# Designing a nanobody against a WXG100 family protein

The target is a WXG100 family type VII secretion target protein from Chloroflexota.

Target sequence: MPEIRANPSALEASASVIESNASIIQRELRAANDLLSSLRRTFIGQRAESFFRQYDAAFAEMQGVVAQMQGLAEELRQSARALRAADQG

Starting nanobody, numbered sequentially along the chain: QVQLVESGGGLVQAGGTLKLSCAASGSSFTLAYVAWYRQAPGKQRELVASIYSGDITRYADSVKGRFTISKDNAENTLYLRMNSLKPEDTAVYYCKARVPVDYPVNPYWGQGTQVTVSS

Computed backbone of the complex, before any changes:
């Protein structure tokens, strides 16, 4: 029976795209955080505290997404290595 | 600041069971990417199992159906329950995490725990 297998080069290309997008997200999060640092000094009170609490939670969630994307990219590269090794054997 | 410490390794006969633990300090596993890797003598380190957000788990083909990865966010601990152990499972097992406490997000590794499966 013919076997259908993922292409190692396609897995590596997908990993690269995921890593690039993770880097973009991290840069955007840094830029947003830098912008808000000046606002934290001038926007104060109960509404400000609620807003920054919500923002900080969203920032942590997005950092978690970056961690997941980086993990997935690593696993795709692992799969590509395994497929190349199997083809050599 | 972030430290991962593995435990629960040892010598076990083929067909046996072990449960590995990885305790984290300095960070939370709640939003983290967490995984177990292993390295047998003379071989490259390889993925064993991982947990993604939403408790989605992935396993290497060689351990599928025998090993179970889980985590306890309240105890900040990652587990690997290994059933039906084989001599080819002999390796140093490493805990790995990418945790959102850092900017940028960085990988962290434990020092490893030895698992030896005798025939």
């Amino acid at each position: 029976m013919p076997e259908i297998r993922a292409n190692p080069s396609a897995l590596e290309a997908s990993a690269s795209v995921i890593e690039s997008n993770a880097s973009i997200i991290q840069r955007e999060l840094r830029a947003a955080n830098d912008l808000l640092s000046s606002l934290r000094r001038t926007f104060i009170g109960q509404r400000a505290e609620s807003f920054f609490r919500q923002y900080d939670a969203a920032f942590a969630e997005m950092q978690g997404v970056v961690a997941q994307m980086q993990g997935l990219a690593e696993e795709l590269r692992q799969s590509a290595r395994a497929l190349r090794a199997a083809d050599q054997g | 600041q972030v430290q991962l410490v593995e435990s629960g390794g040892g010598l076990v006969q083929a067909g046996g069971t072990l449960k590995l633990s990885c305790a984290a300090s300095g960070s939370s596993f709640t939003l983290a990417y967490v995984a177990w890797y292993r390295q047998a003598p003379g071989k490259q380190r390889e993925l064993v199992a991982s947990i993604y957000s939403g408790d989605i788990t992935r396993y290497a083909d060689s351990v599928k159906g025998r090993f179970t990865i889980s985590k306890d966010n309240a105890e900040n601990t990652l587990y690997l329950r290994m059933n039906s152990l084989k001599p080819e499972d002999t390796a140093v097992y490493y805990c790995k995490a990418r945790v959102p406490v850092d900017y940028p997000v960085n990988p962290y590794w434990g020092q490893g725990t030895q698992v030896t499966v005798s025939s």

All structures and binding effects described here are computed, not measured.

## CDR2 and the base of CDR3

What happens when the nanobody changes from Y to S at position 52 and R to S at position 98? The mutant scores far below the reference (the best design so far, initially the starting one) and has no reliable pose. In CDR2, Y52 normally lies against target Q68, G71, L72 and E75, while CDR3's R98 hydrogen-bonds to target Q70 and forms a salt bridge with E74. Serine is probably too short for these roles, though either change could be responsible.

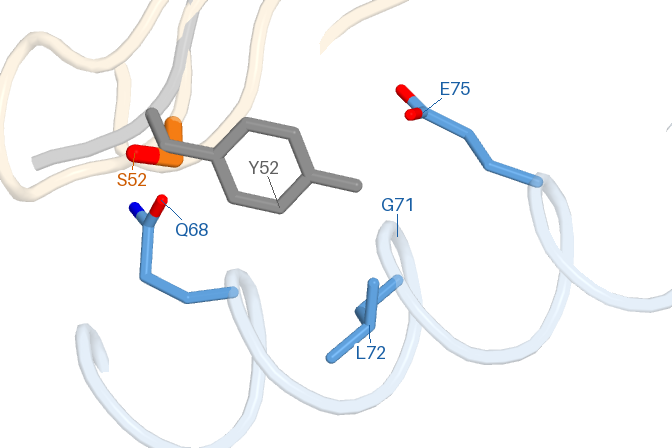
Position 52 going from Y (gray) to S (orange) near target Q68, G71, L72 and E75 (blue), with the mutant laid onto the reference pose. The close-ups each come from a single predicted structure, whose polar contacts are dashed; only those that persist from model to model count as bonds in the text.

How does Y to I at position 52 fare, together with S to A at position 53? It scores level with the reference, which stays. I52 only grazes target Q68, L72 and E75, and A53 retains the backbone hydrogen bond to Q68. The tyrosine's hydrogen bonds therefore seem dispensable.

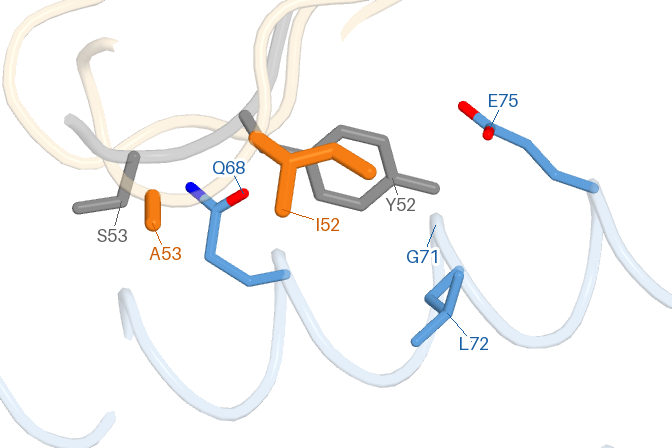
Y to I at position 52 and S to A at position 53, beside target Q68, L72 and E75.

What about A to L at position 32 with R to P at position 98? This pair is predicted to destabilize the complex severely, leaving its arrangement uncertain. CDR1's A32 binds target Q68 through its backbone, where leucine might crowd the fit, and proline cannot supply R98's charge.

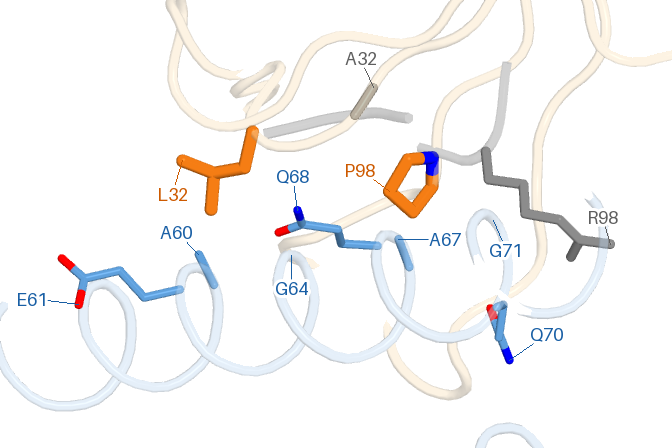
A to L at position 32 and R to P at position 98, with target A67, Q68 and Q70.

Do R to S at position 58 and P to R at position 104 shift the prediction? Hardly, and neither is kept. CDR2 gives up a salt bridge to target E75, while R104 in CDR3 brings a like charge near target R30. Nanobody Y103 moves from target Q26 and R30 to N33. These contacts do not explain the even result.

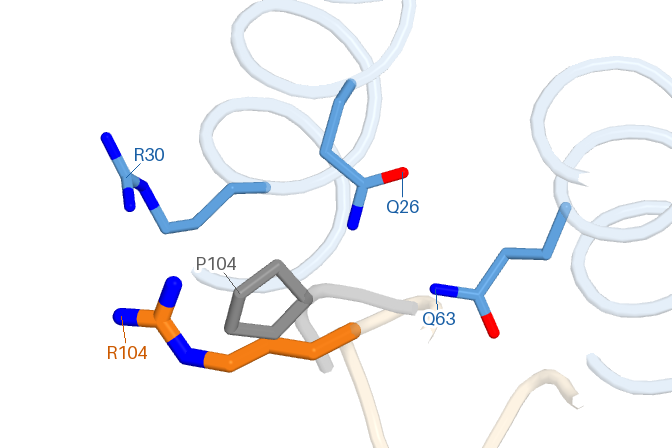
P to R at position 104, near target Q26 and R30.

What does R to Q at position 98 do alone? The mutant comes out far behind in the prediction, without a dependable pose. Glutamine can hydrogen-bond but is shorter and neutral, suggesting that arginine's reach and charge matter beside target Q70 and E74.

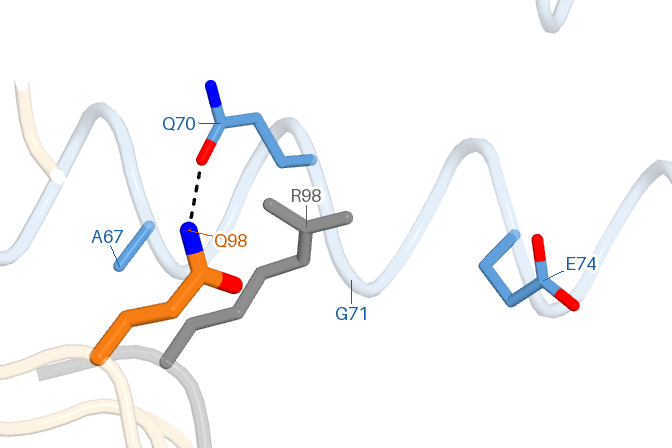
R to Q at position 98, facing target A67, Q70 and E74.

## CDR1 and the CDR3 loop

Next, what follows from A to H at position 32 plus R to T at position 98? The mutant scores far below the reference and cannot be placed confidently. Losing the arginine's bridge to target E74 could suffice, so this says little about histidine near target Q68.

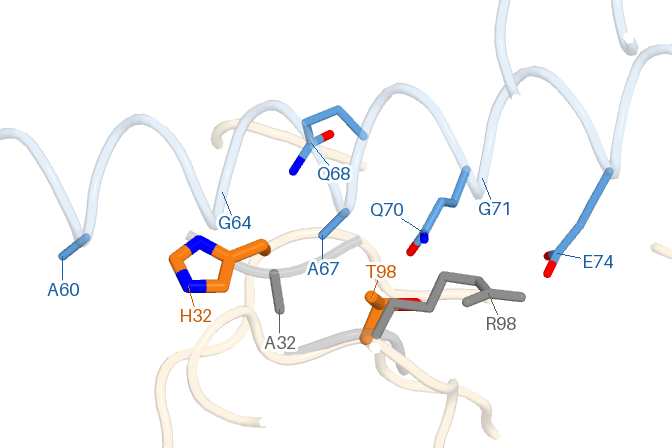
A to H at position 32 and R to T at position 98, overlaid on the reference pose near target Q68, Q70 and E74.

Where do L to N at position 31 and Y to W at position 33 leave the design? They put it ahead in the prediction, and this mutant becomes the reference. N31 merely brushes target A60 and E61, where leucine packed. W33 preserves tyrosine's hydrogen bond to target E75 and rests on G71 and E74. A broad ring plausibly suits the helix surface that glycine leaves open, though the changes are not tested separately. Framework L47 also gains contact with target Q78, while nanobody Y52 loses its hydrogen bonds.

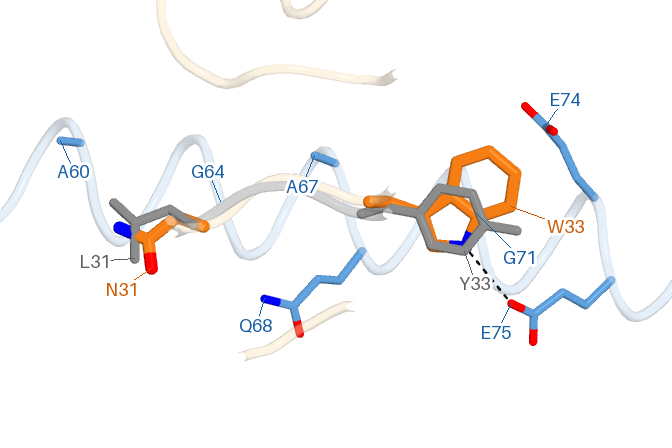
L to N at position 31 and Y to W at position 33, along target A60, G71, E74 and E75.

What is the effect of V to L at position 99 and P to D at position 104? Together they are predicted to stabilize the complex, and both are carried forward. Neither residue at 99 touches the target steadily, but D104 forms a salt bridge with target R30, replacing proline's faint contact with Q26. Charge pairing is the likelier explanation, although leucine could shape the loop. Nanobody Y103 also settles against target N33 and F59, and Y52 regains its bond to target E75.

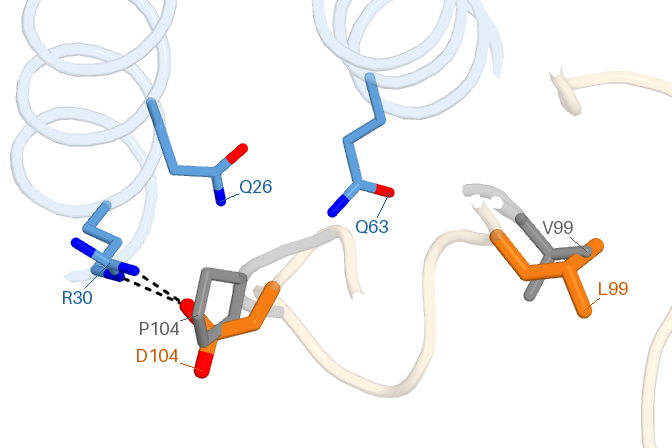
V to L at position 99 and P to D at position 104, with target Q26 and R30.

How does the design respond to N to T at position 31 and W to A at position 33? It scores far below the reference, with no trustworthy pose. N31 makes only light contact, so the stronger suspect is removing the ring that covers target A67, Q68, G71 and E74.

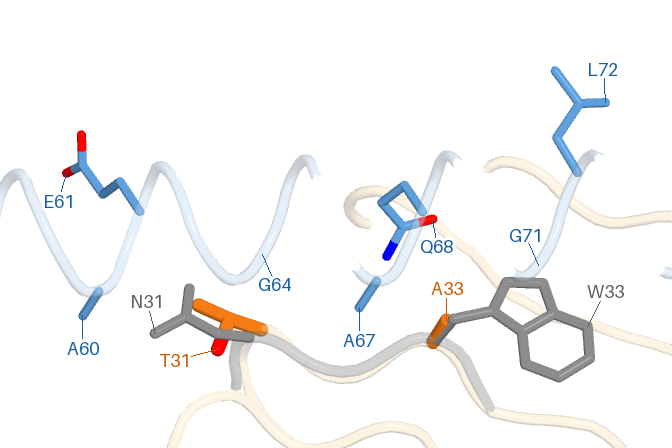
N to T at position 31 and W to A at position 33, superimposed on the reference pose beside target A60, A67 and G71.

And Y to R at position 103? This mutant comes out behind in the prediction. Arginine still lies against target N33 and F59 and adds a backbone hydrogen bond to Q63, but nanobody Y52 loses its bond to target E75. An aromatic ring may suit F59 better than a flexible, charged chain does.

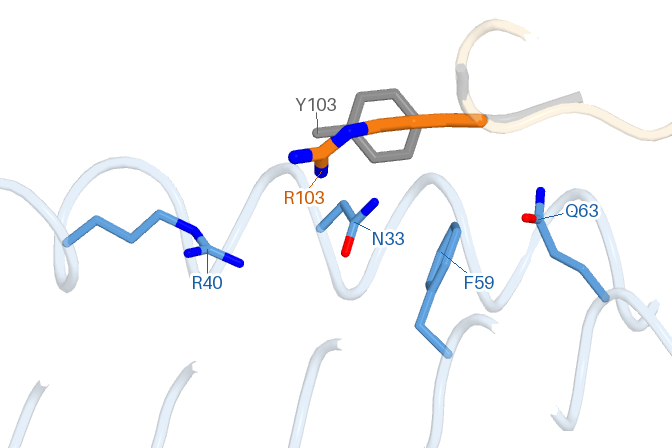
Y to R at position 103, among target N33, R40, F59 and Q63.

## Along the central target helix

What comes of Y to W at position 52 alongside V to A at position 105? The predicted complex is greatly destabilized and its pose unresolved. Tryptophan adds bulk near target Q68 and L72, while alanine trims a CDR3 side chain that sits on target Q63, V66 and A67. This mutant alone cannot separate those effects.

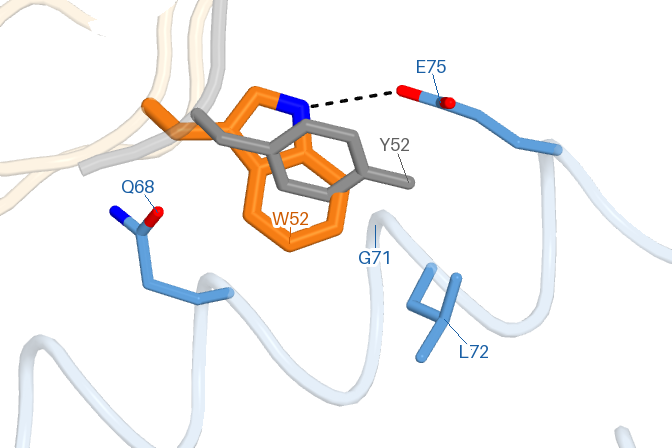
Y to W at position 52, near target Q68, L72 and E75.

How do A to I at position 32 and W to K at position 33 compare with the reference? They score far below it and yield no convincing pose. Lysine might seem suited to target E74 and E75, but it lacks the flat face that covers G71. Crowding by isoleucine could also contribute.

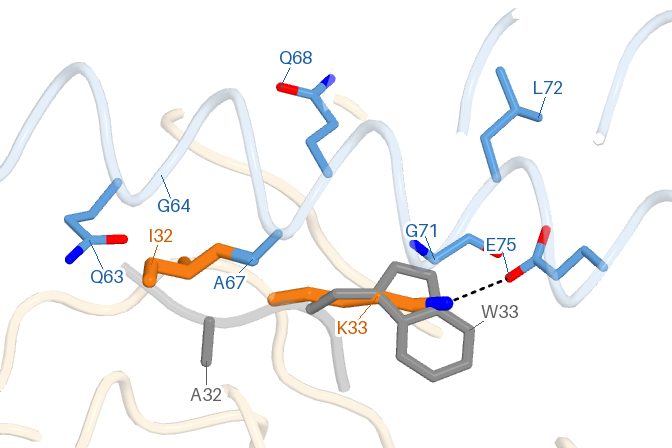
A to I at position 32 and W to K at position 33, opposite target Q68, G71 and E75.

What if the changes are S to Y at position 50 and R to F at position 98? The mutant falls far behind in the prediction, its placement unclear. Small S50 in CDR2 hydrogen-bonds to target E75, where tyrosine may not fit, and phenylalanine cannot form R98's bridge to target E74.

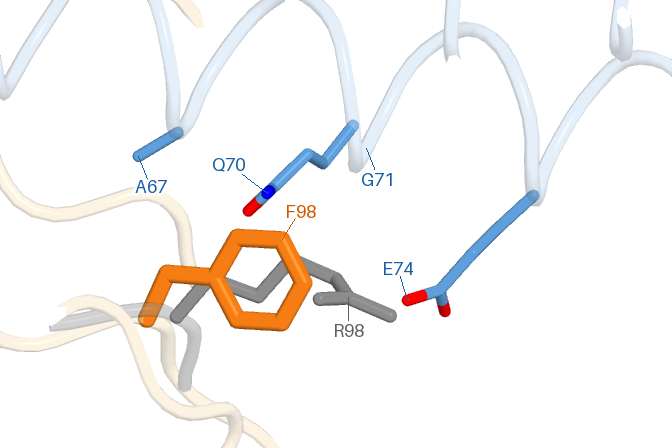
R to F at position 98, laid onto the reference pose by target Q70 and E74.

What does Y to W at position 52 do by itself? It scores about the same as the reference and is not adopted. Tryptophan reproduces the packing on target Q68, L72 and E75 and the hydrogen bond to E75. The earlier collapse thus points to alanine at nanobody position 105, alone or in combination.

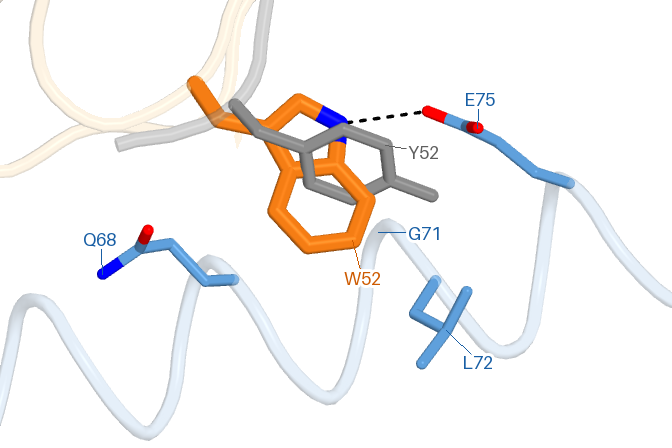
Y to W at position 52, against target Q68, L72 and E75.

How about R to P at position 98 with P to V at position 100? The mutant scores far below the reference, and no firm pose emerges. P100 rests on target Q63 and may brace CDR3, but the missing arginine again offers a sufficient explanation.

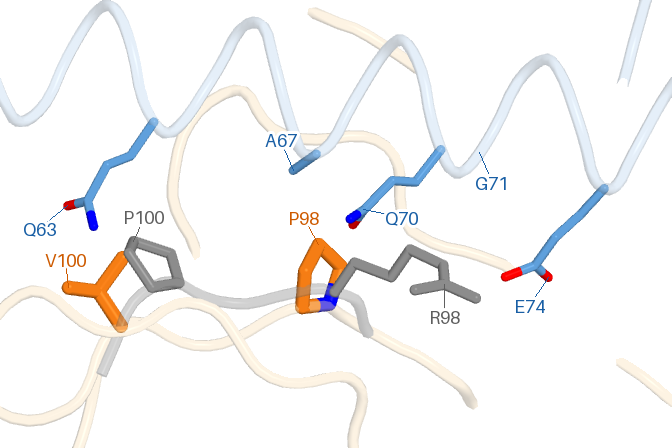
R to P at position 98 and P to V at position 100, placed on the reference pose near target Q63, Q70 and E74.

What results from K to G at position 96 and V to I at position 105? They are predicted to destabilize the complex strongly. I105 keeps valine's packing and also reaches target Q26, whereas glycine removes CDR3's lysine bridge to target E74. That loss is the more plausible cause, though nanobody Y52 also loses its bond to target E75.

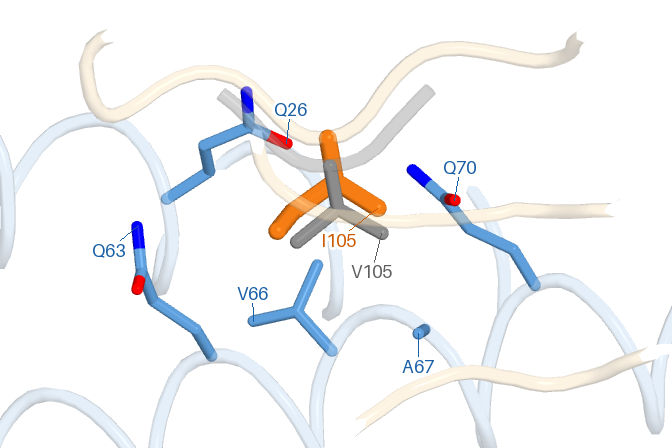
V to I at position 105, beside target Q26, Q63, V66 and A67.

## Around target E75 and the interface edges

How does S to D at position 50 work with Y to F at position 103? The mutant comes out far behind in the prediction and lacks a reliable pose. Phenylalanine retains a ring for target F59, so suspicion falls mainly on aspartate, which replaces a hydrogen-bond partner of target E75 with a like charge.

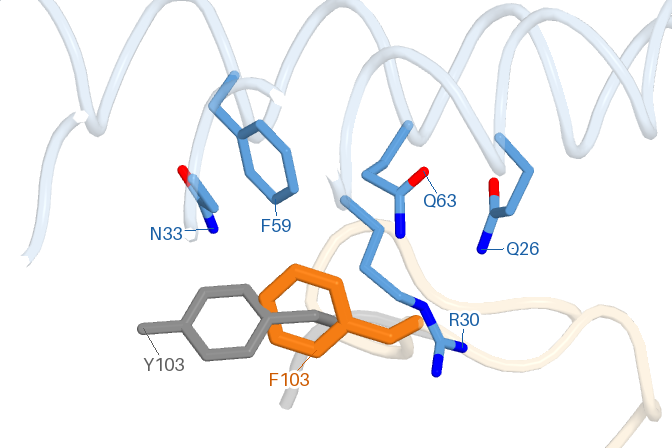
Y to F at position 103, near target R30, N33 and F59.

What does I to R at position 56 bring? The mutant scores above the reference and replaces it. This CDR2 isoleucine has no lasting target contact, while arginine reaches target E75 and forms a salt bridge, the probable source of the gain. Nanobody Y52 trades its bond to E75 for one to the backbone of target G64, and nanobody N31 bonds to the backbone of target A60.

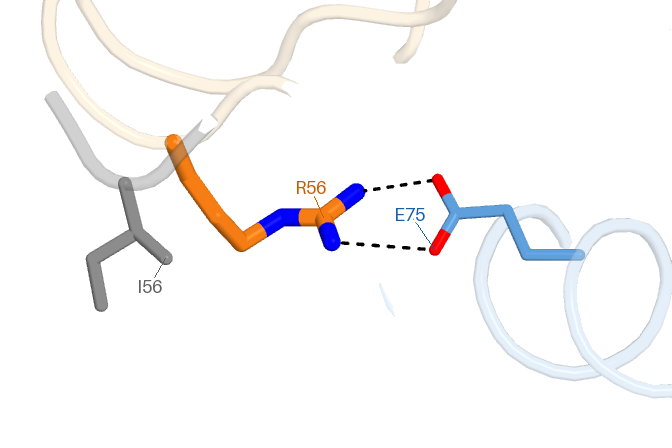
I to R at position 56, next to target E75.

What happens with N to H at position 31 and R to P at position 58? The pair is predicted to stabilize the complex, and both changes are kept. H31 preserves the hydrogen bond to target A60 and packs on A60 and E61 instead of G64. R58 by now only packs on target E75, which proline also does. Histidine's ring or a stiffer CDR2 might outweigh the contacts that nanobody Y52 and V105 give up, but neither change is isolated.

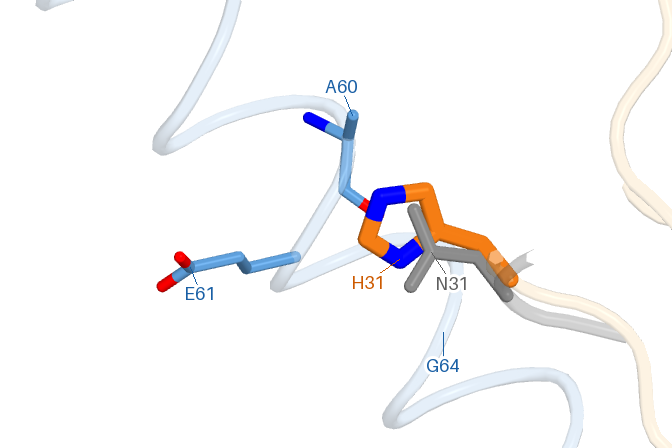
N to H at position 31, by target A60, E61 and G64.

## The resulting interface

The best design carries H31, W33, R56, P58, L99 and D104. It scores far above the starting nanobody, with a confidently predicted interface.

Final sequence: QVQLVESGGGLVQAGGTLKLSCAASGSSFTHAWVAWYRQAPGKQRELVASIYSGDRTPYADSVKGRFTISKDNAENTLYLRMNSLKPEDTAVYYCKARLPVDYDVNPYWGQGTQVTVSS

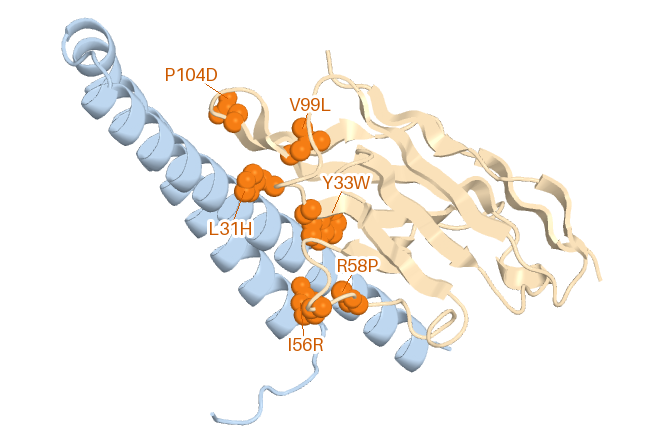
The whole final complex, with the target pale blue, the nanobody pale orange and side chains that differ from the start as orange spheres.

The predictions favor long, positive side chains facing the target's acidic pair: nanobody K96 and R98 at E74, and R56 at E75. R98 has the clearest support, since every mutant lacking it loses a confident pose. The opposite pairing, nanobody D104 with target R30, also appears useful.

For packing, they favor a broad ring at nanobody position 33 over target G71, tyrosine at 103 against target N33 and F59, and valine at 105 on target Q63, V66 and A67. Nanobody H31 fits against target A60 and E61, while position 52 accepts tyrosine, tryptophan or isoleucine.

The predictions argue against replacing R98 or putting arginine at nanobody position 103. More tentatively, because the evidence comes from paired changes, they disfavor removing K96, shrinking W33 or V105, enlarging A32, and placing bulk or negative charge at position 50 beside target E75.